# Mutating a minibinder against a DCN1-like protein

The starting design is a 90-residue helical minibinder that lays its first helix across a largely hydrophobic surface of its target, a DCN1-like protein.

Target sequence: MVKNLRYCIWIILAILPRLEQELKDSGKFKDFYQFTFNFAKNPGQKGLDLEMAVAYWNLVLTGRFKFLDLWNRFLLEHHKRSIPKDTWNLLLDFGNMIADDMSNYDEEGAWPVLIDDFVEFARPIVTGSKHNVT

Starting design: SNEAIEKFMKRAMAEMLLIAKHAEEADVEEQKMILLAANKNLEQIQKLKKEMEGDPEVLKKALELEFKAKMMIRNLEKKLKKLEEKEANQ

A model of the two together, with the target as the first chain:
């Protein structure tokens, strides 16, 4: 009925701003980020398909992960079919701690191999050793 | 345009994600409102599906979103039923 349609519109307008406010807290954002993997993954699959991972990373990490575009470019060039849960979860931690030049990255740390490989790919680019000319 | 379609699909994905997240801790009245929002989200996806029947790539993505939205609604209905039973047993 028409009343129910109006109520749906009001719910959408009320829910989204409240959730956006809650996500300003880093702990609540981390919980939401980890929830996103489980929501996006198909039932019965261990990991998240790469295409879906990129779509949801662009949805939730735009403006929050400085190297998001470079990460997506890396994944296309180093092709992974599926993203494991621990790699998804640790990418947020990586983005929160990594220096702009990646100088503080510890290759002997407990990072997933994919993130190790990303740092190897990215460090020459972010330090200005390799530069795209536009 | 392809840009408008991409923005619509991103909006639909964000709405489903936020609906599903809000539903984790919602009470009975909030679950009723969430379920209405989820059904509206599905309606918008089904409208895109119908409008894009002539575009196989967009149609495929719309079908995937439709399936996800339907599964979400099924889970929300189950949650609401359980909450209503719990309230009735107070």
């Amino acid at each position: 009925m028409v009343k129910n349609l109006r109520y749906c519109i009001w719910i959408i307008l009320a829910i989204l701003p409240r959730l956006e406010q809650e996500l300003k807290d880093s702990g609540k954002f981390k919980d939401f980020y980890q929830f996103t993997f489980n929501f996006a993954k198909n039932p019965g699959q261990k990991g998240l398909d790469l295409e879906m991972a990129v779509a949801y990373w662009n949805l939730v990490l735009t403006g929050r992960f400085k190297f998001l575009d470079l990460w997506n470019r890396f994944l296309l060039e180093h092709h992974k079919r599926s993203i494991p849960k621990d790699t998804w979860n640790l990418l947020l931690d990586f983005g929160n701690m990594i220096a702009d030049d990646m100088s503080n990255y510890d290759e002997e740390g407990a990072w997933p191999v994919l993130i190790d490989d990303f740092v190897e790919f990215a460090r020459p680019i972010v330090t200005g050793s390799k530069h795209n000319v536009t | 345009s392809n840009e408008a379609i991409e923005k619509f699909m991103k909006r639909a994905m964000a709405e489903m994600l936020l609906i599903a997240k809000h539903a984790e801790e919602a009470d009975v009245e909030e679950q009723k409102m969430i379920l209405l929002a989820a059904n509206k989200n599905l309606e918008q996806i089904q409208k895109l599906k119908k409008e894009m029947e002539g575009d196989p790539e967009v149609l495929k993505k719309a079908l995937e979103l439709e399936f996800k939205a339907k599964m979400m609604i099924r889970n929300l209905e189950k949650k609401l039923k359980k909450l209503e039973e719990k309230e009735a047993n107070q």

On binder helix 1, Met13 and Ala14 meet target Leu59, Leu17 sits among target Phe32, Phe35, Thr36 and Phe39, and Lys21 forms a salt bridge with target Asp31. Helix 2 rests against the target's N-terminal region, while Lys68 on helix 3 hydrogen-bonds to the target backbone.

All structures here, and all judgments of stronger, weaker or unchanged binding, are computed rather than measured. Each candidate is made from the best design so far, called the template, and compared with it. Mutations always refer to the binder.

## K21F

What happens when Lys21 on helix 1 becomes phenylalanine?

Prediction: The candidate ranks better. The salt bridge to target Asp31 disappears, but the ring lies against that residue, keeps target Phe32 and Phe35, and reaches target Lys28. Packing beside two aromatic rings plausibly outweighs the lost charge pair. Binder Glu30 also pairs with target Arg18. K21F enters the template.

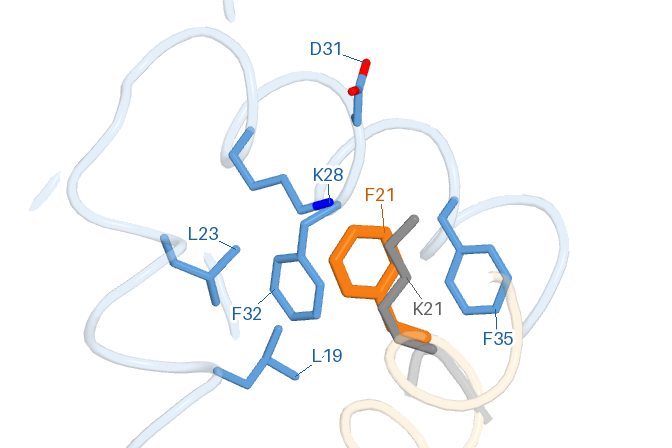
K21F is shown with the old side chain in gray, the new in orange, and target residues including Asp31, Phe32 and Phe35 in blue. These views use one predicted model apiece and draw its polar contacts as dashes; a bond that most other predictions lack is treated as absent in the text.

## A14W

How does tryptophan fare in place of Ala14 on helix 1?

Prediction: A14W is expected to enhance affinity. Alanine touches only target Leu59, whereas tryptophan also reaches target Leu23, Phe32 and Val60 and hydrogen-bonds to target Glu20. The indole appears to fill a hydrophobic pocket while offering its NH to an acidic neighbour. Binder Arg11 gains a salt bridge to the same glutamate, although binder Glu30 loses its own. A14W is carried forward.

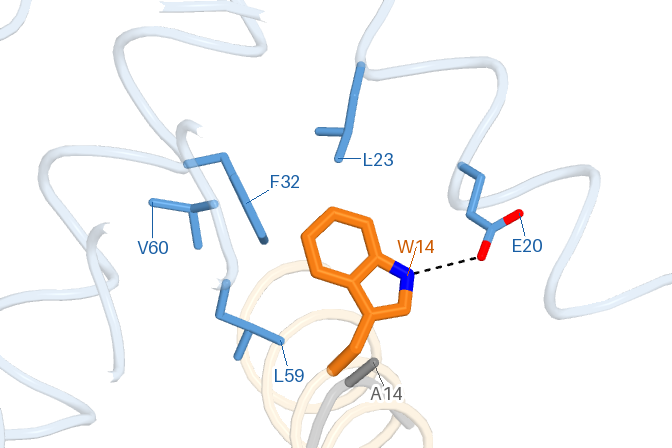
A14W is shown among target Glu20, Leu23, Phe32, Leu59 and Val60.

## K10R/M13Q/W14V

What follows from combining K10R, M13Q and W14V on helix 1?

Prediction: This candidate ranks far worse, so the template stays. Val14 retains only target Leu59 and cannot make the indole's hydrogen bond. Gln13 loses target Tyr56, while Arg10 settles against target Leu59. Emptying the tryptophan's pocket is a likely cause, though the mutations are not tested separately.

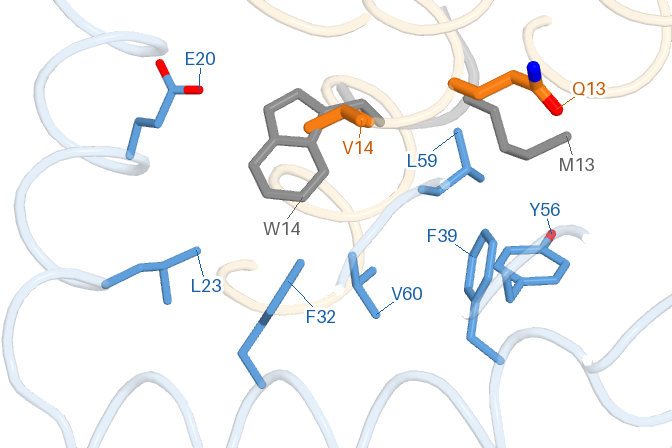
W14V and M13Q appear with target residues including Glu20, Tyr56 and Leu59.

## E24R

Does reversing the charge of Glu24 on helix 1 matter?

Prediction: The ranking is essentially unchanged. Arginine keeps the glutamate's contact with target Phe35 and adds a salt bridge to target Asp31. Such pairs compete with water, which may explain the lack of benefit. The template keeps Glu24.

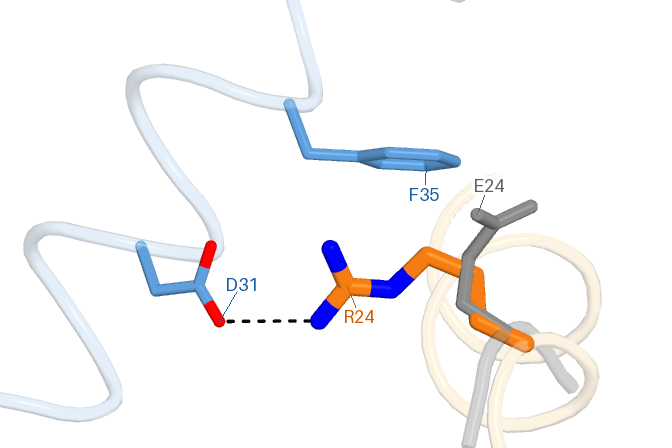
E24R is drawn beside target Asp31 and Phe35.

## L18F

How does phenylalanine compare with Leu18 on helix 1?

Prediction: L18F is expected to reduce affinity. The ring gains target Leu16 and Phe32 and gives up target Leu19. Nearby, binder Trp14 loses its hydrogen bond to target Glu20 and its contact with target Leu23, suggesting that the added bulk disturbs it. Leu18 stays.

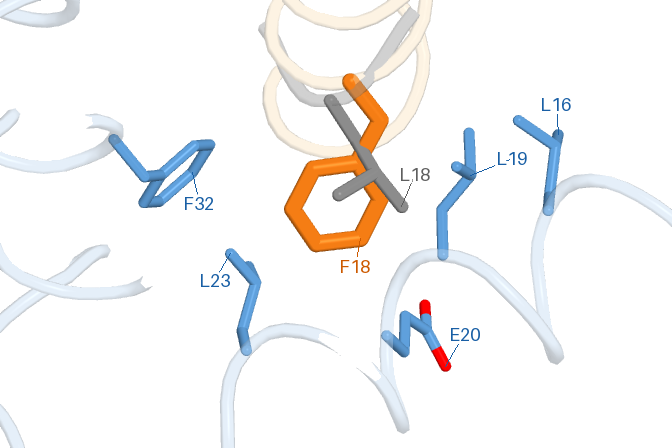
L18F appears among target Leu16, Leu19, Glu20, Leu23 and Phe32.

## M13V/M16Y/L17F

What do M13V, M16Y and L17F do together on helix 1?

Prediction: The result is a large predicted loss, and none is kept. Val13 holds methionine's partners, and Tyr16 leans more firmly on target Phe39. Phe17 leaves target Phe35 for target Ala40, Tyr56 and Leu59, while binder Arg11 loses its salt bridge. The central ring may fit poorly, but the blame cannot be assigned to one mutation.

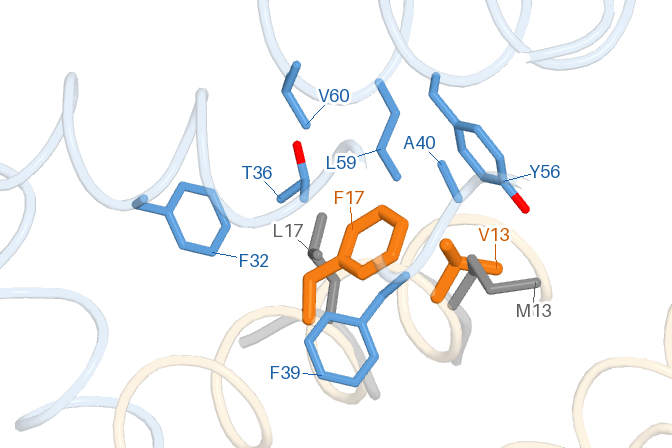
L17F and M13V are shown near target Phe32, Phe39, Tyr56 and Leu59.

## R11Y/F21K/H22L

How does the design respond to R11Y, F21K and H22L on helix 1?

Prediction: It ranks about level with the template, which is retained. The binder adopts a different pose. Position 11 leaves target Glu20 for target Asp31, Phe32 and Phe35, and position 21 moves the opposite way, its lysine pairing with that glutamate. Position 22 trades target Leu19 and Glu22 for target Leu59 and Thr62. The tie therefore says little about these mutations in the original pose.

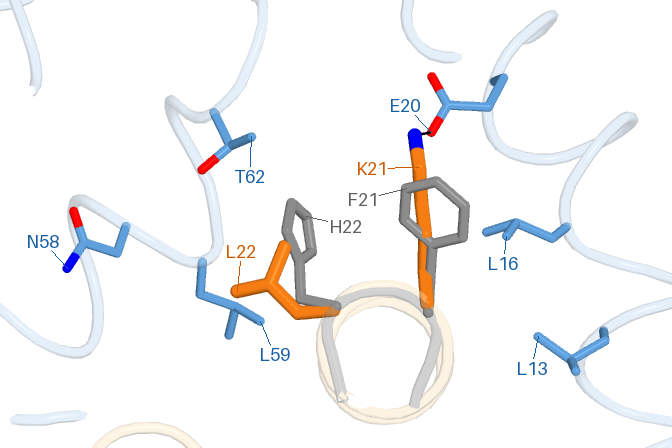
F21K and H22L appear near target Leu16, Glu20, Leu59 and Thr62, with the old binder overlaid on the new pose.

## E64Q

What if Glu64 on helix 3 becomes an uncharged glutamine?

Prediction: E64Q is predicted to be harmless, with no clear benefit. Neither side chain makes lasting contact with the target, which probably explains the indifference. The template is unchanged.

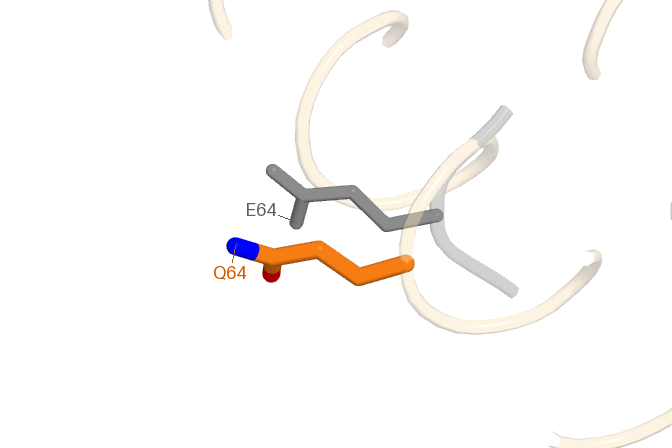
E64Q is shown with no target residue near enough to draw.

## L36V

Does shortening Leu36 to valine on helix 2 make a difference?

Prediction: The candidate ranks about the same and is set aside. Leucine only grazes target Ile11 and Ile12, while valine rests on the latter. This looks like an even exchange of modest hydrophobic contacts.

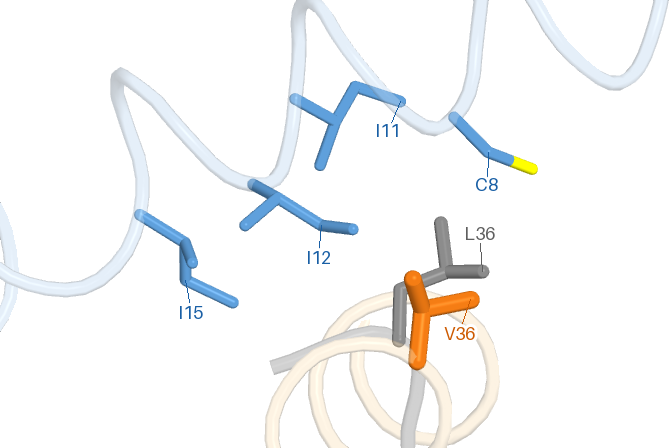
L36V is drawn with target Cys8, Ile11, Ile12 and Ile15.

## L18Y

What does tyrosine do in place of Leu18 on helix 1?

Prediction: L18Y is predicted to be harmful. Tyrosine keeps target Leu19 but exchanges target Glu20 and Leu23 for target Leu16, and the pose shifts. Binder Arg11 and Trp14 both lose their polar links to that glutamate. Both aromatics tried at position 18 thus cost the tryptophan its hydrogen bond, suggesting limited room. The template retains leucine.

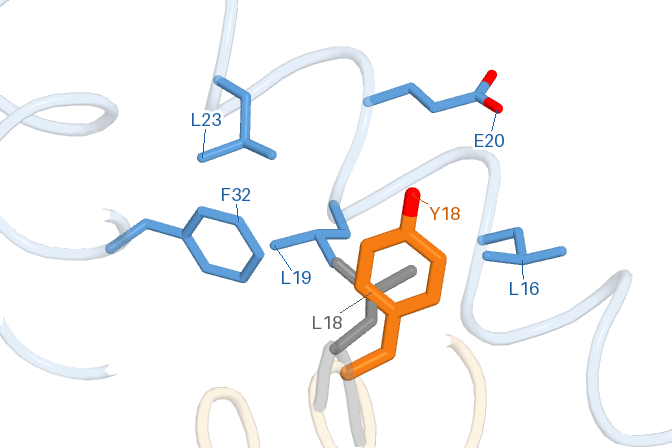
L18Y is shown among target Leu16, Leu19, Glu20, Leu23 and Phe32.

## R11N/W14L/A20W

Where does a candidate with R11N, W14L and A20W on helix 1 rank?

Prediction: It ranks far worse and is dropped. Asn11 touches target Tyr7 instead of pairing with target Glu20, and Leu14 keeps only target Leu59. Trp20 meets target Phe35 and Phe39, just as alanine does, and the pose shifts. Lost anchoring and extra bulk could both contribute.

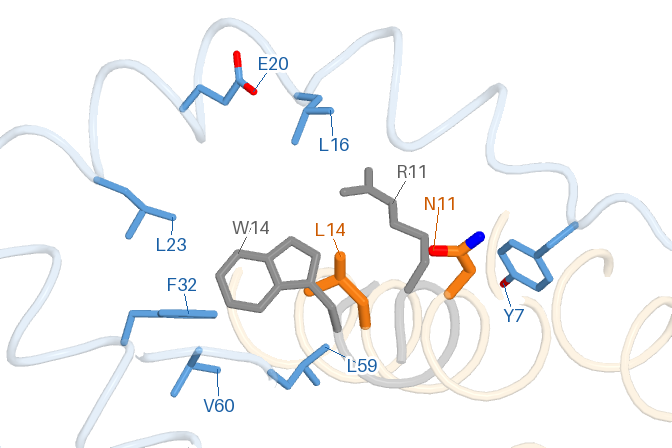
W14L and R11N appear with target residues including Tyr7, Glu20 and Leu59.

## L17F

What does L17F on helix 1 do alone?

Prediction: On its own, it ranks worse. The ring reaches target Ala40, Tyr56, Leu59 and Val60 but loses target Phe35, and binder Lys68 no longer rests on target Phe39. Touching more residues need not mean fitting better, and leucine's shape seems better suited here. Leu17 remains.

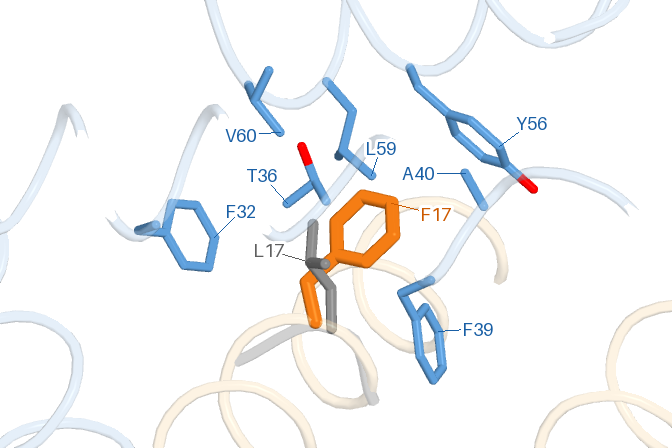
L17F is drawn among target residues including Phe32, Thr36, Phe39 and Tyr56.

## W14T/L17V/F21M

What is the effect of W14T, L17V and F21M along helix 1?

Prediction: Together they are expected to reduce affinity, and the template stands. Thr14 touches only target Phe32, Val17 keeps leucine's partners, and Met21 holds target Phe32 and Phe35 but loses target Lys28 and Asp31. Binder Glu15 also comes close to the like-charged target Glu20. Thinner packing and repulsion may share the blame.

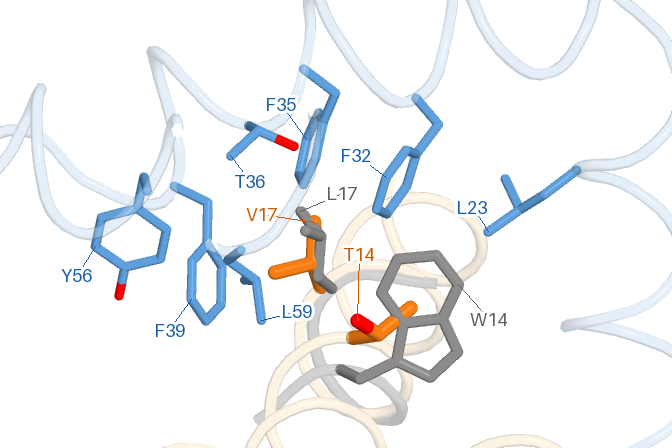
L17V and W14T are shown near target Leu23, Phe32, Phe35 and Phe39.

## M33L

How does leucine fare in place of Met33 on helix 2?

Prediction: M33L is predicted to be neutral and is not adopted. Leucine keeps target Ile11 and lets go of target Ile15, so the latter contact appears to matter little.

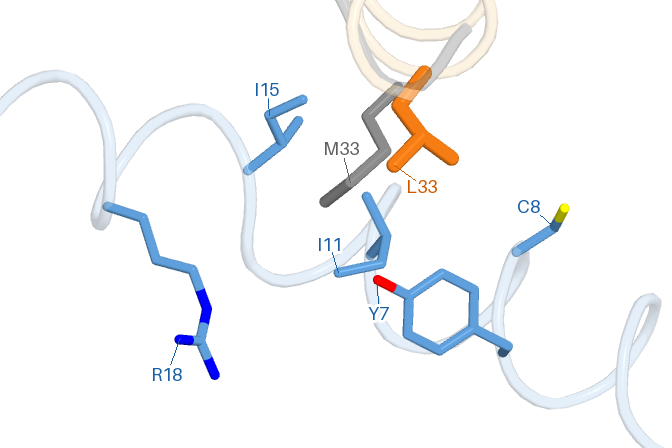
M33L appears with target residues including Tyr7, Ile11 and Ile15.

## M16N/I19F/E64Q

What comes of pairing M16N and I19F on helix 1 with E64Q on helix 3?

Prediction: The combination brings a predicted gain and becomes the template. Phe19 keeps isoleucine's contact with target Leu16 and extends to target Ile11. Asn16, like methionine, only brushes target Phe39. Gln64 now skims target Glu51, which gains a salt bridge with binder Lys60. Broader hydrophobic coverage and the new charge pair may both help, but E64Q alone is neutral and neither of the others is tested singly.

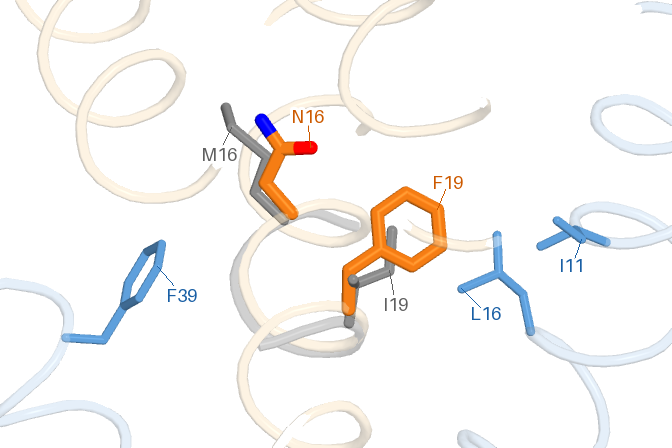
I19F and M16N are drawn with target Ile11, Leu16 and Phe39.

## L17F/A20L/L36H

What happens with L17F and A20L on helix 1 plus L36H on helix 2?

Prediction: Affinity is expected to fall sharply, so none is carried forward. Phe17 spreads onto target Tyr56 and Leu59, and binder Met13 loses both, as if displaced. Leu20 finds no partners beyond alanine's, and His36 loosens the contact with target Asn4 and loses target Tyr7. L17F is unfavorable alone in an earlier template, but its share here is uncertain.

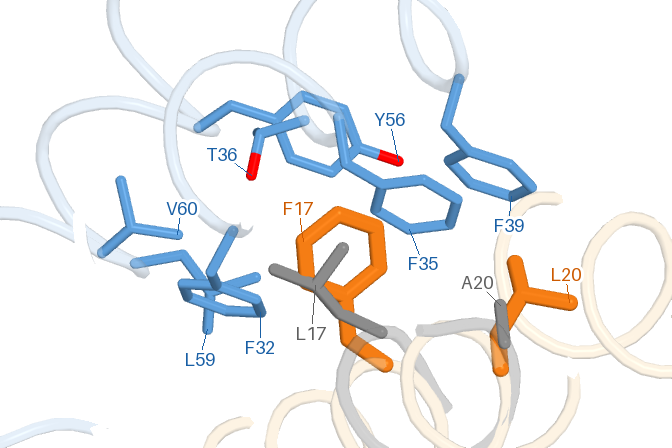
L17F and A20L appear near target Phe35, Phe39, Tyr56 and Leu59.

## The resulting design

The best design is K21F/A14W/M16N/I19F/E64Q. It ranks far better than the start, and its interface is predicted with confidence.

Final sequence: SNEAIEKFMKRAMWENLLFAFHAEEADVEEQKMILLAANKNLEQIQKLKKEMEGDPEVLKKALQLEFKAKMMIRNLEKKLKKLEEKEANQ

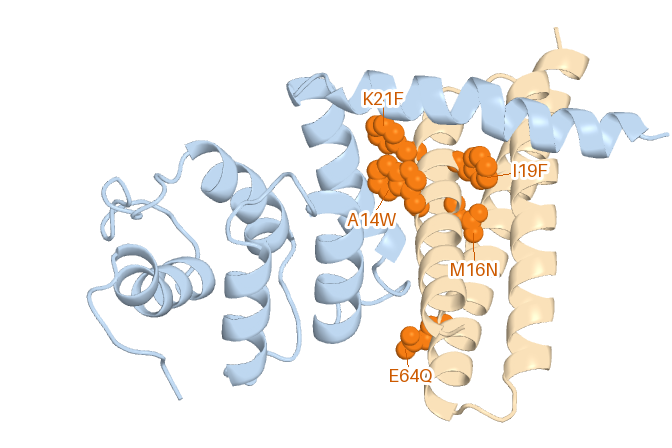
The final complex is shown with the target in pale blue, the binder in pale orange, and side chains that differ from the start as orange spheres.

## What this target wants from a binder

The predictions favor an interface carried by binder helix 1. Position 14 suits tryptophan, which spans the pocket around target Leu23, Phe32, Leu59 and Val60 and joins binder Arg11 in engaging target Glu20. Position 21 favors phenylalanine over lysine beside target Phe32 and Phe35. Between them, positions 17 and 18 do best with leucine. The best design also keeps Met13 and a small Ala20 and includes Phe19, although the evidence for these comes only from combined mutations.

Helix 2 tolerates conservative hydrophobic swaps at positions 33 and 36. Helix 3 adds polar support, with Lys60 pairing with target Glu51 and Lys68 hydrogen-bonding to the target backbone.

The predictions argue against phenylalanine at binder position 17 and either phenylalanine or tyrosine at 18, and every combination that shrinks Trp14 ranks worse. Added bulk appears to pay where the target has room for it and neighbouring anchors stay in place.